# Variants of an antibody Fv against a MerR family regulator

The target is a MerR family transcriptional regulator from Actinomycetes.

Target sequence: MRMKEMVQRTGVHERLLRYYEQQGLLAPTRLPSGYREYSDADVEAVRRIRSLLTAGLSTTVIAQVLPCVADDSDRLVPTCPDLVRRLQGERQRMTQEIEALQASRAMLDTVLNAAPSALASEHLQGV

Starting Fv, with its heavy (HC) and light (LC) chains each numbered sequentially: VH: QITLKESGPTLVKPTQTLTLTCTVSGFSLTSYTVHWIRQPPGKALEWLGVILASGRTYYNAAFMSRLTITKDNSKNQVVLTMNNMDPVDTATYYCARTEKLFGQFHYWGQGTLVTVSS VL: DIQMTQSPSSLSASVGDRVTITCKASQDVRHNLAWYQQKPGKAPKLLIYDASYRATGVPDRFSGSGYGTDFTFTISSLQPEDIATYFCQQANEFPLTFGQGTKLEIK

All structures and binding outcomes described here are computational predictions, and none has been measured.

## LC A91S/F94N

Consider LC A91S/F94N, a double change in CDR-L3. Relative to the starting design, the first incumbent, predicted affinity is lowered. Originally, the LC A91 backbone hydrogen-bonds to target S58 and T60, while LC F94 bonds through its backbone to target Q23 and rests against T60. The mutant cannot be placed reliably on the target, so contacts offer no explanation, and neither change can be blamed alone. The starting design stays.

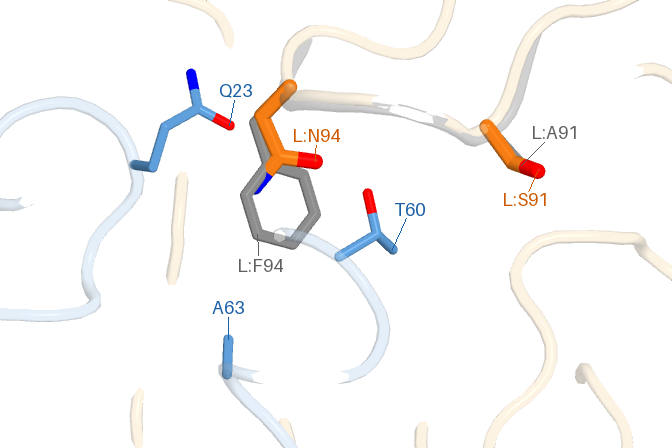
LC A91S/F94N near target Q23, T60 and A63, with old side chains in gray, new ones in orange and target residues in blue. These views use one predicted model apiece and draw its polar contacts as dashes; the text follows the consensus of the predictions, so the two can differ.

## HC L101F

In the modelled complex, the HC L101F mutant binds more favorably than the incumbent. This CDR-H3 leucine lies against target V61, V65, D82, L83 and R86, with a backbone hydrogen bond to Q64. Phenylalanine gives up V61 but adds packing against target Q64 and C68 and a backbone bond to R86, suggesting that the larger ring fills this partly nonpolar site better. Elsewhere, LC Y53 gains a hydrogen bond to target Q96, and LC D50 loses its salt bridge to target R86. The change is carried forward.

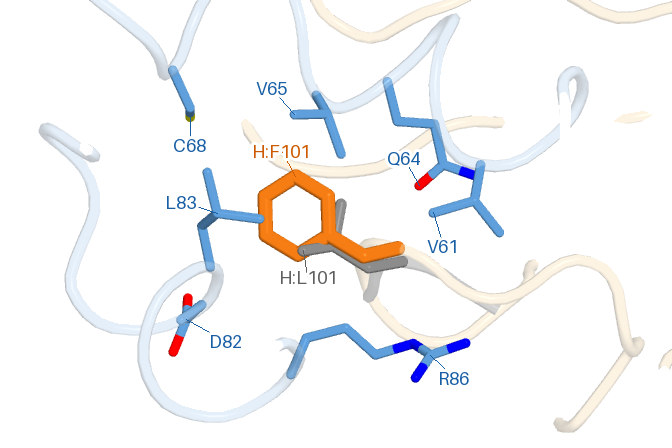
HC L101F among target V61, Q64, V65, C68, D82, L83 and R86.

## HC Y58L

For HC Y58L, in CDR-H2, we expect stronger binding than the incumbent's. Tyrosine touches target G24 and hydrogen-bonds to its backbone. Leucine forfeits that bond but lies against both Q23 and G24, while LC Y53 loses its packing against target R93. A compact nonpolar side chain may fit the end of this target helix well enough to outweigh the lost bond. This mutant becomes the incumbent.

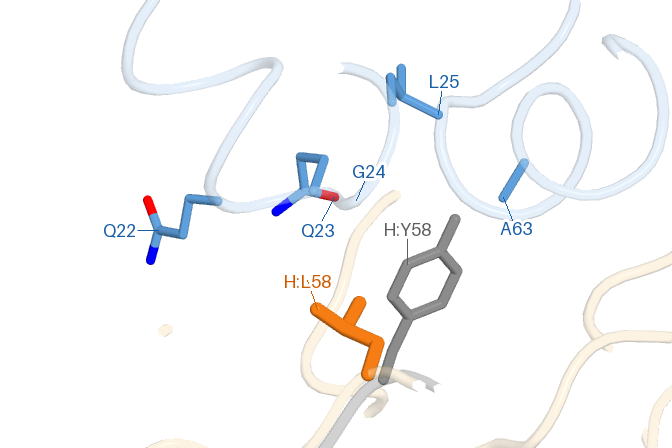
HC Y58L beside target Q22, Q23, G24, L25 and A63.

## HC F101L

Here the reversion HC F101L is examined, and it diminishes predicted binding. Leucine recovers target V61 but loses C68 and the backbone bond to R86, and LC A91 loses its bond to target S58. A hydrogen bond from LC H31 to target E90 and the salt bridge from LC D50 to target R86 return without compensating. The preference for phenylalanine thus holds with either residue tried at HC 58, and HC F101 is retained.

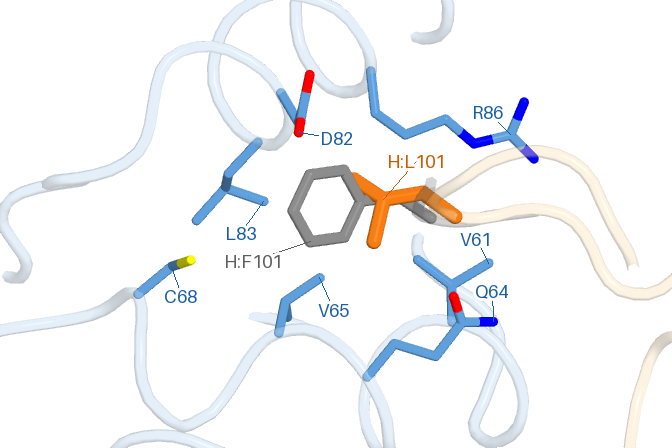
HC F101L among target V61, Q64, V65, C68, D82, L83 and R86.

## LC E93K

Consider LC E93K, a charge reversal in CDR-L3. Predicted affinity falls far below the incumbent's. Glutamate both packs against target Y19 and hydrogen-bonds to it, whereas lysine keeps only the packing. A carboxylate readily accepts a hydrogen bond from a tyrosine hydroxyl and lysine cannot, which may explain the loss. HC F101 also parts from target C68, and gains by LC H31, D50 and Y53 at target E90, R86 and R93 do not rescue the mutant. The incumbent stands.

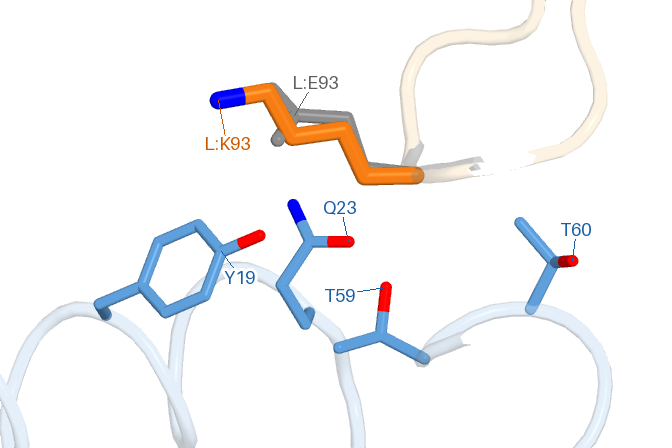
LC E93K near target Y19, Q23, T59 and T60.

## LC E93Y

In simulations of the complex, LC E93Y binds far less favorably than the incumbent. Again the packing against target Y19 survives without the hydrogen bond. The same light-chain contacts appear as with lysine, while LC H31 and A91 lose bonds to target R93 and S58, respectively. Because a neutral replacement also fares badly, removal of the carboxylate is a likelier common cause than added positive charge. Glutamate is kept.

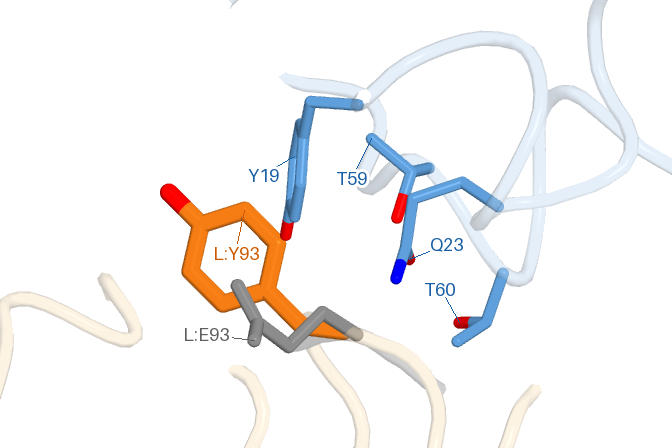
LC E93Y near target Y19, Q23, T59 and T60.

## LC E93I/F94Y

For LC E93I/F94Y, we expect much weaker binding than the incumbent's. Isoleucine loses the hydrogen bond to target Y19 and only grazes Y19, Q23, T59 and T60. Tyrosine at LC 94 preserves phenylalanine's backbone bond to target Q23 and its packing against Q23 and T60. The contacts and the preceding mutants point toward LC 93, although the two changes are not separated here. Neither is adopted.

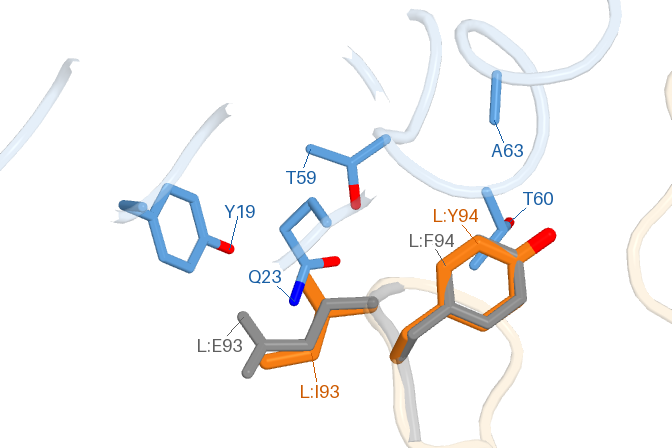
LC E93I/F94Y beside target Y19, Q23, T59, T60 and A63.

## HC S54D/G103A

Here HC S54D/G103A is examined, and the pair enhances computed binding. In CDR-H2, HC S54 has no persistent target contact, and aspartate merely brushes target P67. In CDR-H3, HC G103 skims target T60 and V61, whereas alanine settles against T60. HC R56 gains a hydrogen bond to the target A63 backbone, LC Y53 regains target R93, and LC A91 loses its bond to target S58. The added methyl may fill a small gap or steady the loop, but neither change is tested alone. Both are carried forward.

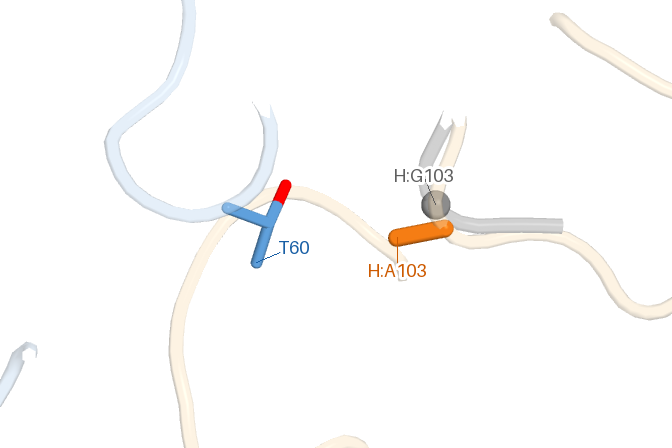
HC G103A beside target T60.

## LC H31W/F94T

Consider LC H31W/F94T. Relative to the new incumbent, predicted affinity is lowered. In CDR-L1, histidine lies against target R93; tryptophan keeps that contact and adds packing and a hydrogen bond with target E90. Threonine at LC 94 keeps the backbone bond to target Q23 and adds a side-chain bond, but loses the ring's packing against Q23 and T60. The lost packing may outweigh the new bonds, though tryptophan could carry its own cost. The pair is set aside.

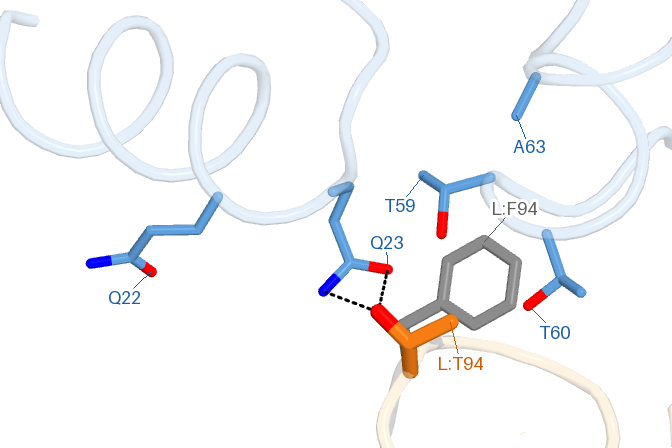
LC F94T near target Q22, Q23, T59, T60 and A63.

## LC F94R

In the modelled complex, LC F94R binds less favorably than the incumbent. Arginine retains the backbone bond to target Q23 and the contact with T60, and adds a hydrogen bond to the T60 backbone. It no longer packs against Q23, however, and HC L52 and A103 lose their packing against target A63 and T60. A long, charged side chain seems to unsettle this closely fitted patch, and it is not kept.

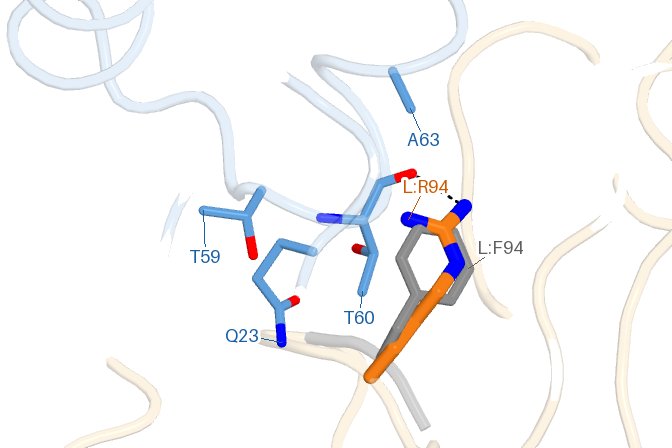
LC F94R near target Q23, T59, T60 and A63.

## HC F101W

For HC F101W, we expect weaker binding than the incumbent's. Tryptophan makes the same backbone bonds to target Q64 and R86 and touches the same residues as phenylalanine, so the contacts do not explain the result. Taken with leucine, it suggests a site best matched by a single aromatic ring. Phenylalanine remains.

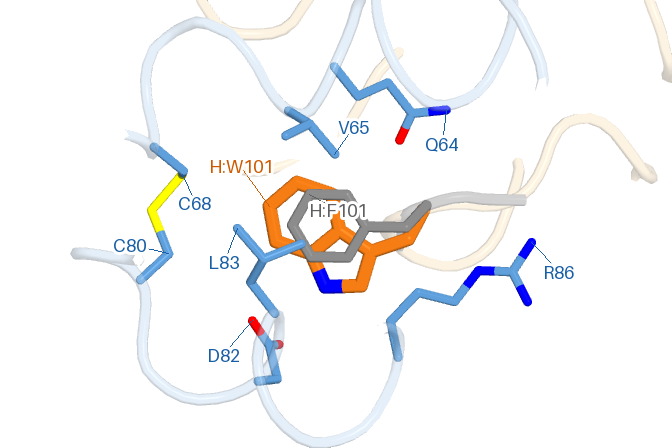
HC F101W among target Q64, V65, C68, C80, D82, L83 and R86.

## LC F94V

Here LC F94V is examined, and it diminishes predicted binding. Valine maintains the backbone bond and packing with target Q23 but loses T60, while LC H31 gains a bond to target E90. Nonpolar character alone appears insufficient, perhaps because valine lacks the ring's reach. The incumbent is unchanged.

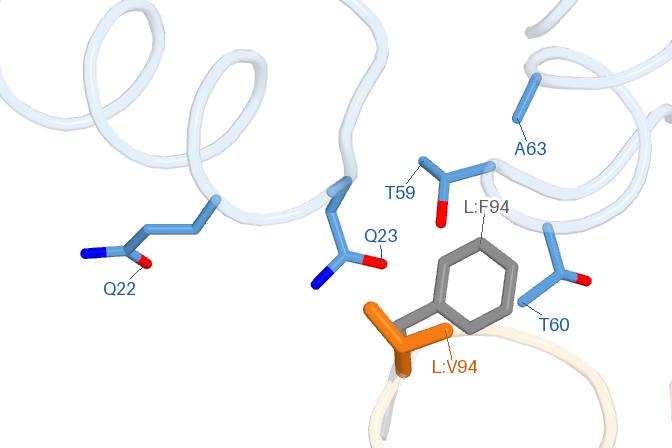
LC F94V near target Q22, Q23, T59, T60 and A63.

## LC F94P

Consider LC F94P. Computed affinity drops far below the incumbent's. Like phenylalanine, proline has a backbone bond to target Q23 and lies against Q23 and T60, so local contacts do not account for the drop. Elsewhere, LC D50 loses its salt bridge to target R93. That loss may contribute, as may proline's restriction of the CDR-L3 backbone. The change is discarded.

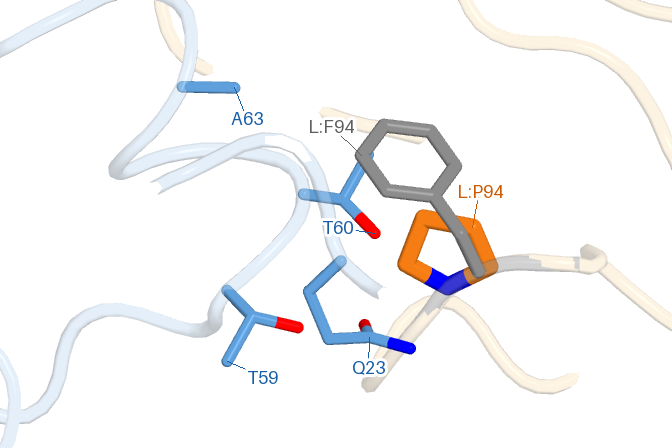
LC F94P near target Q23, T59, T60 and A63.

## HC F102Y

In simulations of the complex, HC F102Y binds about as favorably as the incumbent. Either residue at this CDR-H3 position bonds through its backbone to target Q64 and rests against R86. The added hydroxyl finds no new target partner and appears simply tolerated. The incumbent is retained.

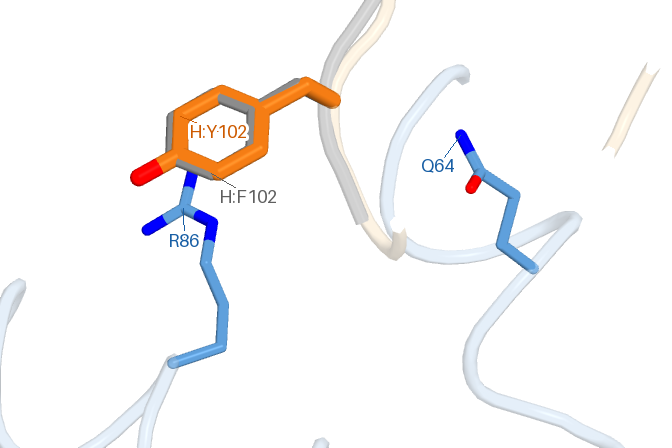
HC F102Y beside target Q64 and R86.

## HC S54D/Y58L/L101F/G103A and the target's preferences

The best design overall combines HC S54D/Y58L/L101F/G103A with the unchanged light chain. It is predicted to bind far better than the start, with a confidently modelled interface.

Final sequence: VH: QITLKESGPTLVKPTQTLTLTCTVSGFSLTSYTVHWIRQPPGKALEWLGVILADGRTLYNAAFMSRLTITKDNSKNQVVLTMNNMDPVDTATYYCARTEKFFAQFHYWGQGTLVTVSS VL: DIQMTQSPSSLSASVGDRVTITCKASQDVRHNLAWYQQKPGKAPKLLIYDASYRATGVPDRFSGSGYGTDFTFTISSLQPEDIATYFCQQANEFPLTFGQGTKLEIK

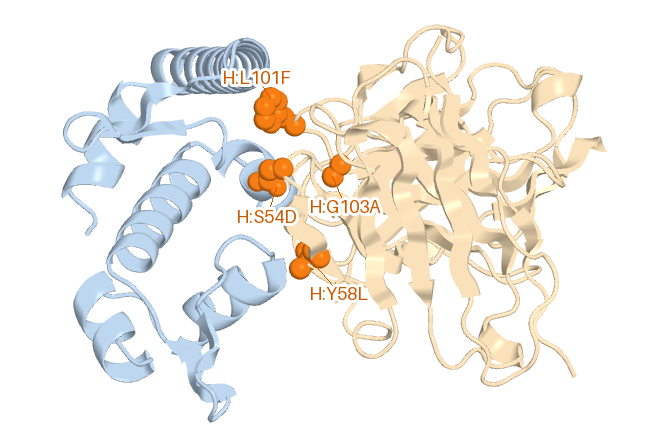
The final complex, with the target in pale blue, the binder in pale orange and the side chains of HC S54D/Y58L/L101F/G103A as orange spheres.

The predictions favor phenylalanine at HC 101, seated among target Q64, V65, C68, D82, L83 and R86, over leucine or tryptophan. Beside it, HC 102 accepts phenylalanine or tyrosine, and HC K100 forms a salt bridge with target D82, although its importance is untested. Leucine is preferred to tyrosine at HC 58, against target Q23, and HC D54 and A103 are favored as a pair, with the alanine meeting target T60.

On the light chain, the predictions favor glutamate at LC 93 as a hydrogen-bond partner for target Y19, and phenylalanine at LC 94 spanning target Q23 and T60. They argue most strongly against lysine or tyrosine at LC 93 and proline at LC 94, and also against valine or arginine at LC 94. Extra polar bonds from the light chain to target E90 and R86 recur in mutants predicted to bind more weakly, so they appear a poor exchange for well-fitted rings and the hydrogen bond to target Y19.